Client: Which surface does this nanobody cover on its target, an acyl-CoA thioesterase from Sphingomonadaceae?

The target sequence is MNGHIFGGWILSQMDIAAGIAAGVRAKGPVATIAIDGMKFLRPILLGDLLSVYADVRRVGNTSLTIDVEVMVQRRGTMEEMVVTQGVFVFVAIGEDGRPRPVPKE

The starting nanobody is QVQLQESGGGLVQAGGSLRLSCKASGITVSNYIMTWYRQAPGKERELVALIIPNGVTGTVDSVKGRFTISRDNVQNTVYLEMNNLKPEDTAVYYCNAEGLFEPVDYWGQGTQVTVSS

Predicted complex (target, then binder):
């Protein structure tokens, strides 16, 4: 790849990070049901240090909405910048793999 | 204006069946998490069954195997088929539409289900 990271790979990293945040709040497994608002603002380059930030925007009755942001620190500089953003929606799932309510706090 | 209108409730003897309907207008049911809730007198509203946009369904353990949620996208209607009803299923049943990206919940007015012993 001409110094650029494959877009599918970064989506999977974002989904993993968002799923962890959603799973902690749901106190159990979650499944991704929708993604929106994806912005690929800057390329991710070889040697970049990536940080993926996931923050719970909203907890619904059965779903969790997670804001996800990817930042990089460019190799050889102290500069940090946002490179990718997206919104991920998860549903809480039970041991049978089927949807269930998000537990109350 | 979004409206959810439940119907199909009534009085039934234990062991009987009912089919509830939730007709939606102003939204497309397949774009929402559609859920049936119930509330017995003096109790908290509790989730009974849900269907997510891709069609996968879930039910709580207390009604598993007895209640089935389904969706008809042409009629823009969600159903709850309730079999082998028990007196503890007596409640007002509510239809709910939960937005995926917008912070909105839509609720119907409810339909009474009464199961006599």
């Amino acid at each position: 790849m001409n110094g650029h990271i494959f877009g599918g790979w970064i989506l999977s990293q974002m989904d993993i990070a968002a799923g962890i945040a959603a799973g902690v709040r749901a106190k159990g497994p979650v499944a991704t049901i929708a993604i929106d608002g994806m912005k690929f603002l800057r390329p991710i380059l070889l040697g970049d240090l990536l940080s993926v930030y996931a923050d719970v925007r909203r907890v619904g009755n059965t779903s969790l909405t997670i804001d996800v942001e990817v930042m990089v620190q460019r190799r050889g500089t102290m500069e940090e910048m946002v490179v990718t953003q997206g919104v991920f929606v998860f549903v809480a799932i039970g041991e049978d793999g089927r949807p269930r309510p998000v537990p109350k706090e | 204006q979004v409206q959810l209108q439940e119907s199909g409730g009534g009085l039934v003897q234990a062991g009987g069946s009912l089919r509830l309907s939730c007709k939606a207008s102003g939204i497309t049911v397949s774009n929402y998490i559609m859920t049936w809730y119930r509330q017995a007198p003096g109790k908290e509203r509790e989730l009974v069954a849900l269907i997510i946009p891709n069609g996968v369904t879930g039910t709580v353990d207390s009604v598993k195997g007895r209640f089935t949620i389904s969706r008809d996208n042409v009629q823009n209607t969600v159903y709850l088929e309730m079999n082998n009803l028990k007196p503890e299923d007596t409640a007002v049943y509510y239809c709910n539409a939960e937005g995926l990206f917008e912070p909105v919940d839509y609720w119907g007015q409810g339909t009474q289900v009464t199961v006599s012993s």

Consultant: It covers a strand surface that includes the target's Ile33, Ala34, Val87, Val89 and Val91, a polar turn from Gly60 to Ser63, and a loop from Asp96 to Pro101. The binder's CDR3 lies across the strands and turn, while CDR2 reaches the loop. Numbering is sequential along each chain, without an antibody scheme. All structures and effects here are computed, and no binding has been measured.

Client: What does F101Y do in CDR3?

Consultant: Predicted affinity is much lower. The binder's Phe101 rests against the target's Ala34, Ile35, Asp36, Val87 and Val89, but with tyrosine no reliable complex emerges. The added hydroxyl may be hard to accommodate in this largely nonpolar site.

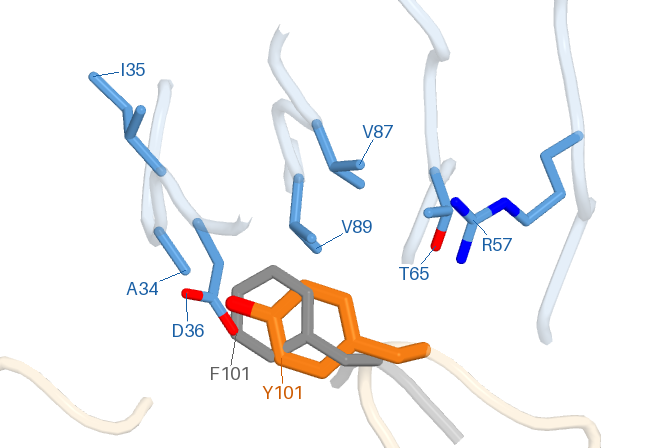
F101Y near the target's Ala34, Asp36, Val87 and Val89, with the old side chain gray, the new one orange and target residues blue. Here and below, any dashes link polar atoms that lie close in one sampled model; the text goes by what most predictions agree on, which may be fewer bonds.

Client: How does L50I+L100Y compare with the start?

Consultant: It is inferior by the score. In CDR2, Ile50 touches the target's Thr62 and Pro99, as leucine does. In CDR3, Tyr100 keeps leucine's contact with the target's Val89 and backbone hydrogen bond to Thr65, and also reaches Ile33 and Ala34. The binder's Phe101 loses the target's Ile35. This candidate cannot tell us which substitution is responsible.

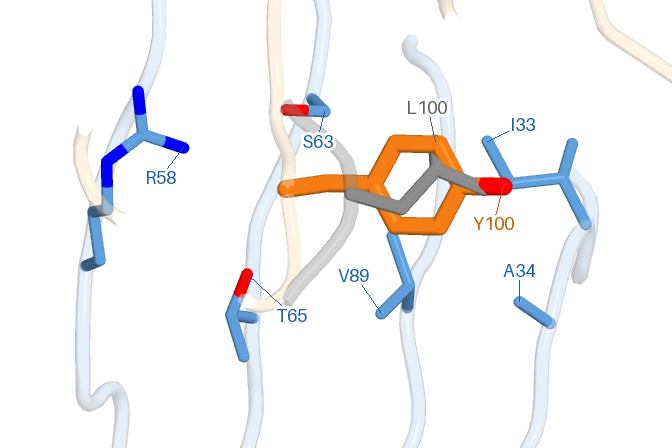
L100Y beside the target's Ile33, Ala34, Thr65 and Val89.

Client: And I52V in CDR2?

Consultant: That is expected to reduce affinity. The binder's Ile52 meets the target's Val91 and Pro99; valine keeps both and adds Ile33. The contacts do not explain the decline, though a smaller side chain may fill the space less well.

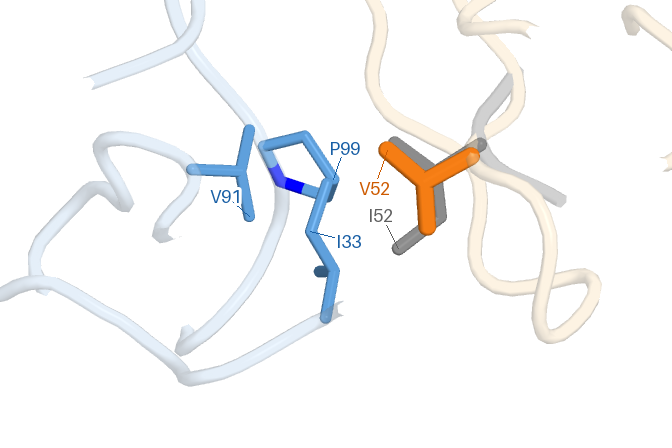
I52V among the target's Ile33, Val91 and Pro99.

Client: What about G58Y+E98Y?

Consultant: The pair is predicted to destabilize the complex severely, leaving its arrangement uncertain. The binder's Gly58, in CDR2, only grazes the target's Arg98 and Pro99. Its Glu98, in CDR3, hydrogen bonds to the backbone of the target's Asn61, Thr62 and Ser63 and to the latter two side chains. Tyrosine could hardly reproduce that carboxylate network, but crowding at position 58 could also be responsible.

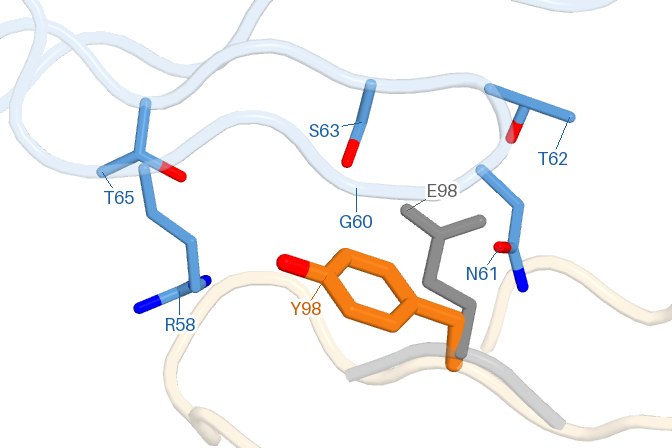
E98Y, laid onto the earlier design's pose, by the target's Asn61, Thr62 and Ser63.

Client: Does V56I make a difference?

Consultant: Predicted affinity is essentially unchanged. Valine and isoleucine at this CDR2 position both lean on the target's Pro99, and the extra carbon finds no new partner. The starting design remains the current lead.

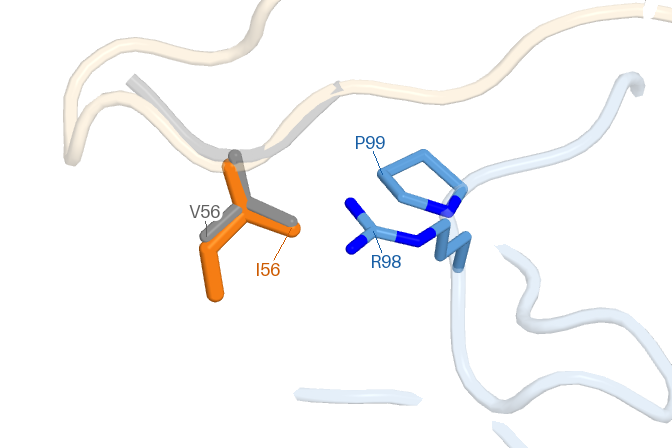
V56I next to the target's Arg98 and Pro99.

Client: How does V104A fare in CDR3?

Consultant: It is predicted to diminish binding. Neither valine nor alanine makes lasting contact with the target here, but the binder's framework Tyr37 loses its hydrogen bond to the target's Asn61. The effect may be indirect, through the way CDR3 sits.

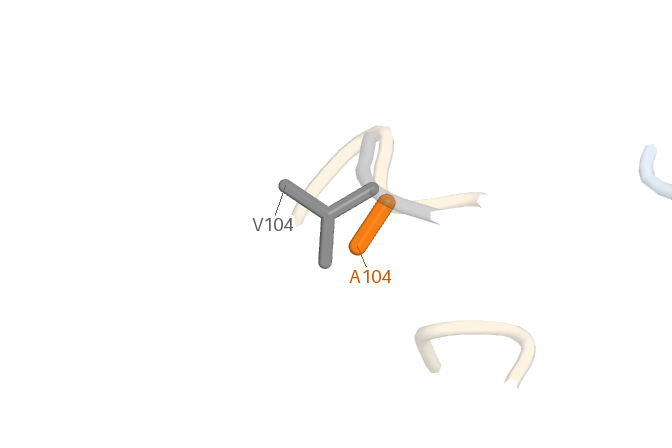
V104A, with no target residue close enough to be drawn.

Client: What happens with I52Y+N54S in CDR2?

Consultant: This candidate is superior by the score and becomes the current lead. Tyr52 keeps the target's Val91 but releases Pro99, while position 54 has no persistent contact as either residue.

The grip on the target's loop rearranges. The binder's Leu47 takes up Pro99 as Val56 lets go, the backbone hydrogen bond to the target's Arg98 passes from Thr57 to Thr59, and the binder's Asp61 forms a salt bridge with that arginine. The binder's Tyr37 loses its bond to the target's Asn61. The new charge pairing may explain the gain, but neither substitution can be credited alone.

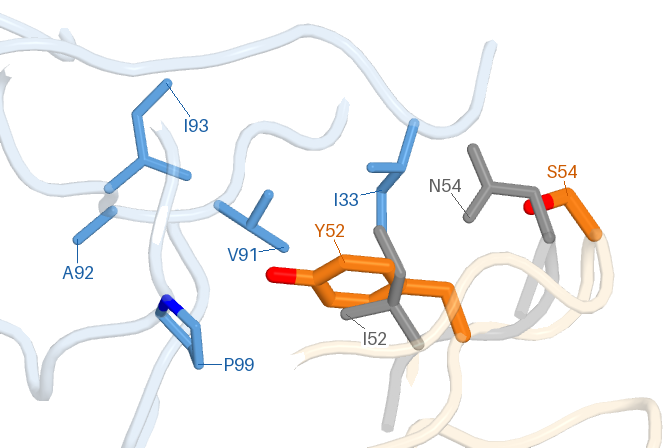
I52Y+N54S near the target's Ile33, Val91 and Pro99.

Client: With both carried forward, what does L50N do?

Consultant: It is expected to reduce affinity sharply, and the model cannot place the binder with confidence. The binder's Leu50 lies against the target's Thr62 and Pro99. Asparagine is similar in size, but its amide probably suits that nonpolar packing poorly.

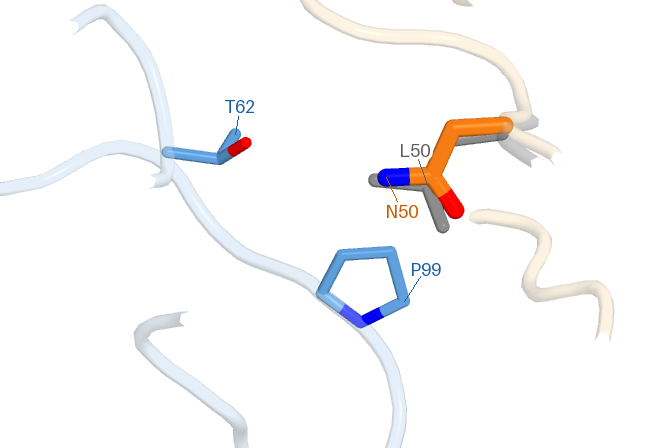
L50N beside the target's Thr62 and Pro99.

Client: And Y52L+S54N?

Consultant: That is far inferior to the current lead by the score. Leu52 touches the target's Val91 and regains Pro99, while Asn54 stays clear of the target. The earlier loop contacts of the binder's Val56 and Thr57 return, and the newer ones of Leu47, Thr59 and Asp61 disappear. Even a new salt bridge from the binder's Glu98 to the target's Arg58 does not compensate. This suggests that the arrangement accompanying Tyr52 and Ser54 matters, without separating their roles.

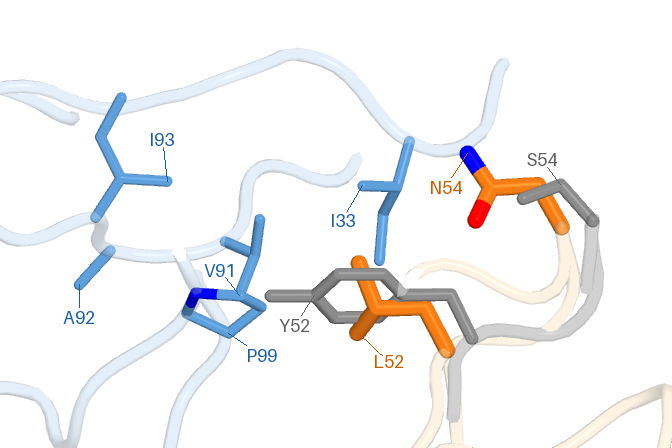
Y52L+S54N near the target's Ile33, Val91 and Pro99.

Client: What is the result of G58E?

Consultant: Predicted affinity falls steeply, with no dependable binding geometry. The binder's Gly58 just brushes the target's Pro99. Glutamate might seem a partner for the target's nearby Arg98, but there may be no room for a side chain, or the backbone may need glycine's flexibility.

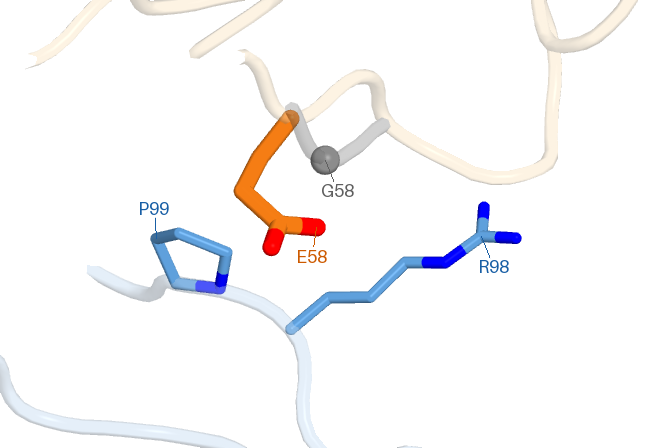
G58E by the target's Arg98 and Pro99.

Client: How about F101W+P103L in CDR3?

Consultant: Together they are predicted to diminish binding greatly, and the complex is left unresolved. The binder's Phe101 sits on the strand patch around the target's Val87 and Val89, while Pro103 only skims Arg58. Tryptophan may be too large, or losing proline may loosen CDR3; the pair does not distinguish these possibilities.

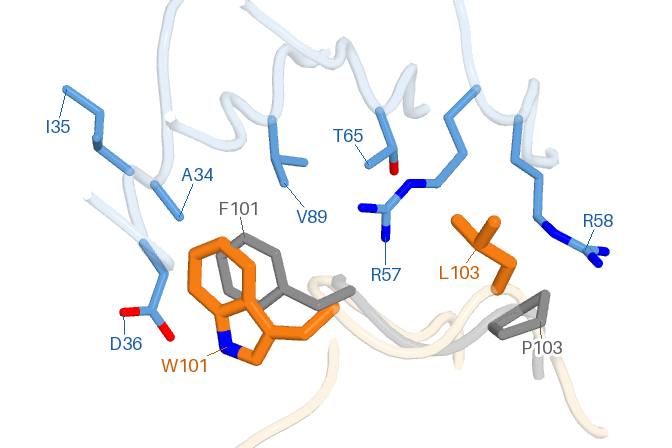
F101W+P103L near the target's Ala34, Asp36, Arg58 and Val89.

Client: What does L50F give?

Consultant: A large drop in predicted affinity, with no trustworthy placement of the binder. Phenylalanine is hydrophobic like leucine, but its ring may not fit against the target's Thr62 and Pro99. Together with the asparagine result, this suggests that both shape and polarity count.

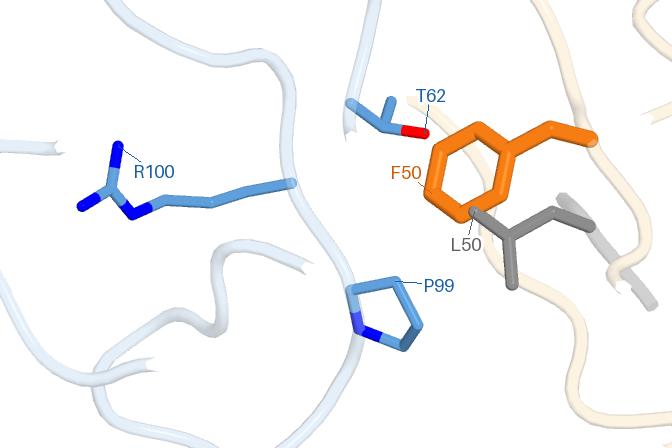
L50F near the target's Thr62, Pro99 and Arg100.

Client: And L100Y by itself?

Consultant: It is expected to enhance affinity, and this candidate becomes the current lead. Tyr100 retains the backbone hydrogen bond to the target's Thr65 and the contact with Val89, while spreading onto Ile33 and Ala34. The binder's Asn96 gains a hydrogen bond to the target's Asn61. Meanwhile, the binder's Ile33 in CDR1 parts from the target's Ile33, and Phe101 loses the target's Ile35.

The ring's wider coverage of the nonpolar strands plausibly outweighs those losses. That casts suspicion on L50I in the earlier pair, although CDR2 also differs between the two backgrounds.

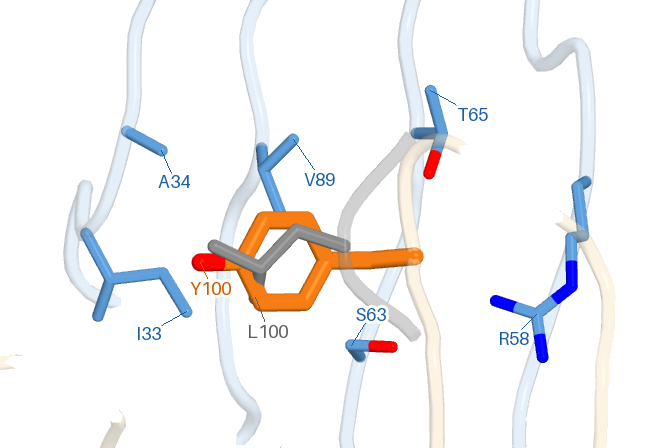
L100Y over the target's Ile33, Ala34, Thr65 and Val89.

Client: From there, what does Y100P do?

Consultant: It is predicted to destabilize the complex markedly. Proline keeps the backbone bond to the target's Thr65 and the contact with Val89, but gives up Ile33 and Ala34. The binder's Ile33 and Tyr52 now touch the target's Ile33, while its Glu98 loses a hydrogen bond to the target's Thr62. Lost coverage and a more constrained backbone could both contribute.

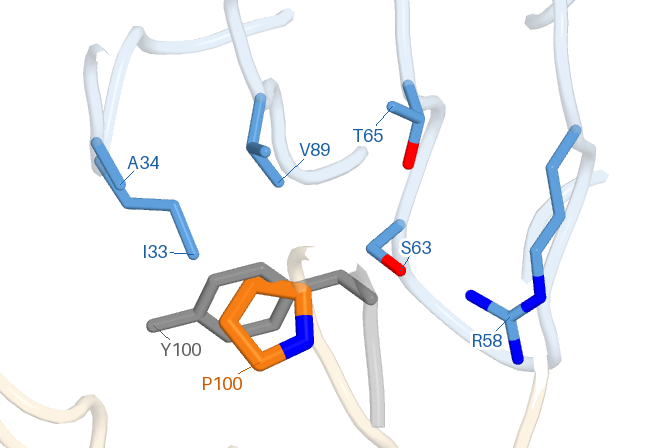
Y100P near the target's Ile33, Ala34, Thr65 and Val89.

Client: How does L50F behave with Tyr100 in place?

Consultant: It is again far inferior by the score, and the binder finds no convincing position. The change in CDR3 apparently does nothing to help a ring replace leucine against the target's Thr62 and Pro99.

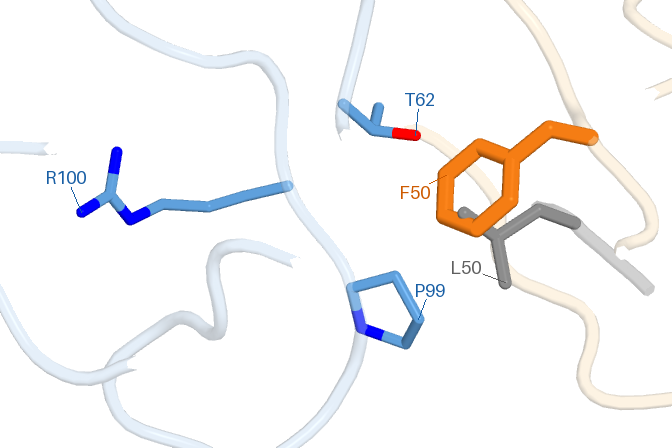
L50F beside the target's Thr62, Pro99 and Arg100.

Client: What about G58I?

Consultant: Predicted affinity is far lower, and the docking becomes unreliable. Glycine makes only a glancing contact with the target's Pro99, yet nonpolar isoleucine fares as poorly as charged glutamate. Limited space or backbone geometry is therefore a likelier explanation than charge.

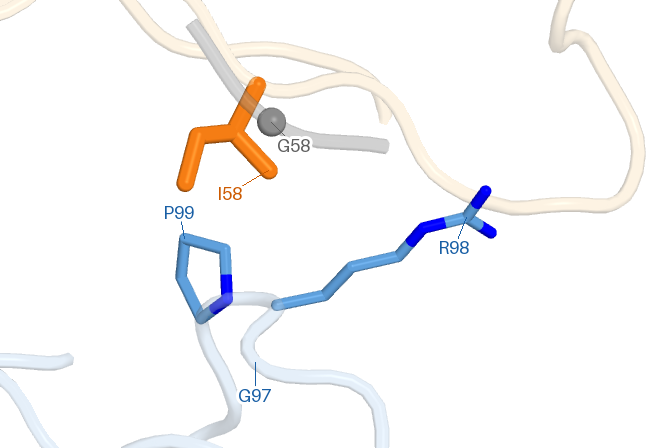
G58I by the target's Gly97, Arg98 and Pro99.

Client: And V104A on the current lead?

Consultant: Here it is predicted to boost binding, so it is carried forward. Valine and alanine both make only marginal contact with the target's Arg58, which leaves the gain unexplained. The same substitution lowers predicted affinity in the starting design, so its effect seems to depend on the rest of the binder.

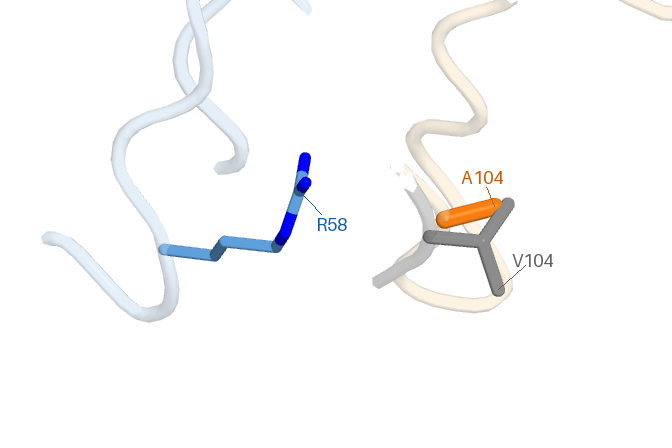
V104A near the target's Arg58.

Client: Which design is best overall?

Consultant: The one carrying I52Y+N54S+L100Y+V104A. It is far superior to the start by the score, and its interface is predicted with confidence.

Its sequence is QVQLQESGGGLVQAGGSLRLSCKASGITVSNYIMTWYRQAPGKERELVALIYPSGVTGTVDSVKGRFTISRDNVQNTVYLEMNNLKPEDTAVYYCNAEGYFEPADYWGQGTQVTVSS

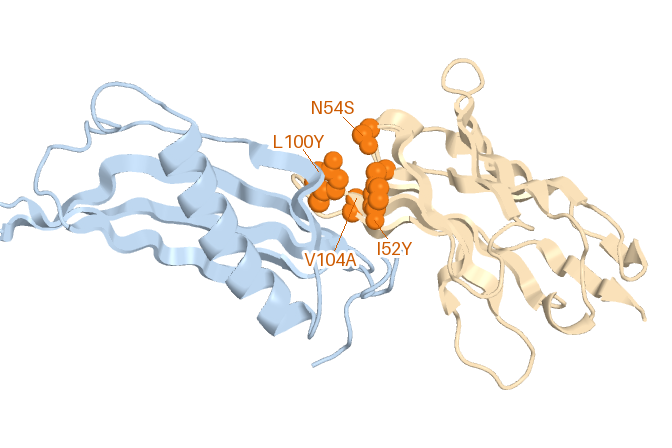
The whole final complex, with the target pale blue, the binder pale orange and side chains that differ from the start as orange spheres.

Client: What does this target want from a binder?

Consultant: On the strands, the predictions favor two aromatic side chains from CDR3: Tyr100 over the target's Ile33, Ala34 and Val89, and Phe101 against Ala34, Asp36, Val87 and Val89. At the target's turn, the best design keeps a polar network, with the binder's Glu98 bonding to Asn61, Thr62 and Ser63, and its Asn96 and Asp105 bonding to Asn61.

Toward the target's loop, they favor leucine at binder position 50, against Thr62 and Pro99, and glycine at 58. Tyr52, on the target's Val91, is favored together with Ser54, in an arrangement where the binder's Leu47 covers Pro99 and its Thr59 and Asp61 hold the target's Arg98. Position 56 accepts valine or isoleucine in the starting design, and alanine at 104 helps only in the later background.

The predictions argue against asparagine or phenylalanine at binder position 50, valine at 52, glutamate or isoleucine at 58, proline at 100 and tyrosine at 101. Tyrosine at 98 and tryptophan at 101 are also suspect, though each appears only alongside another substitution.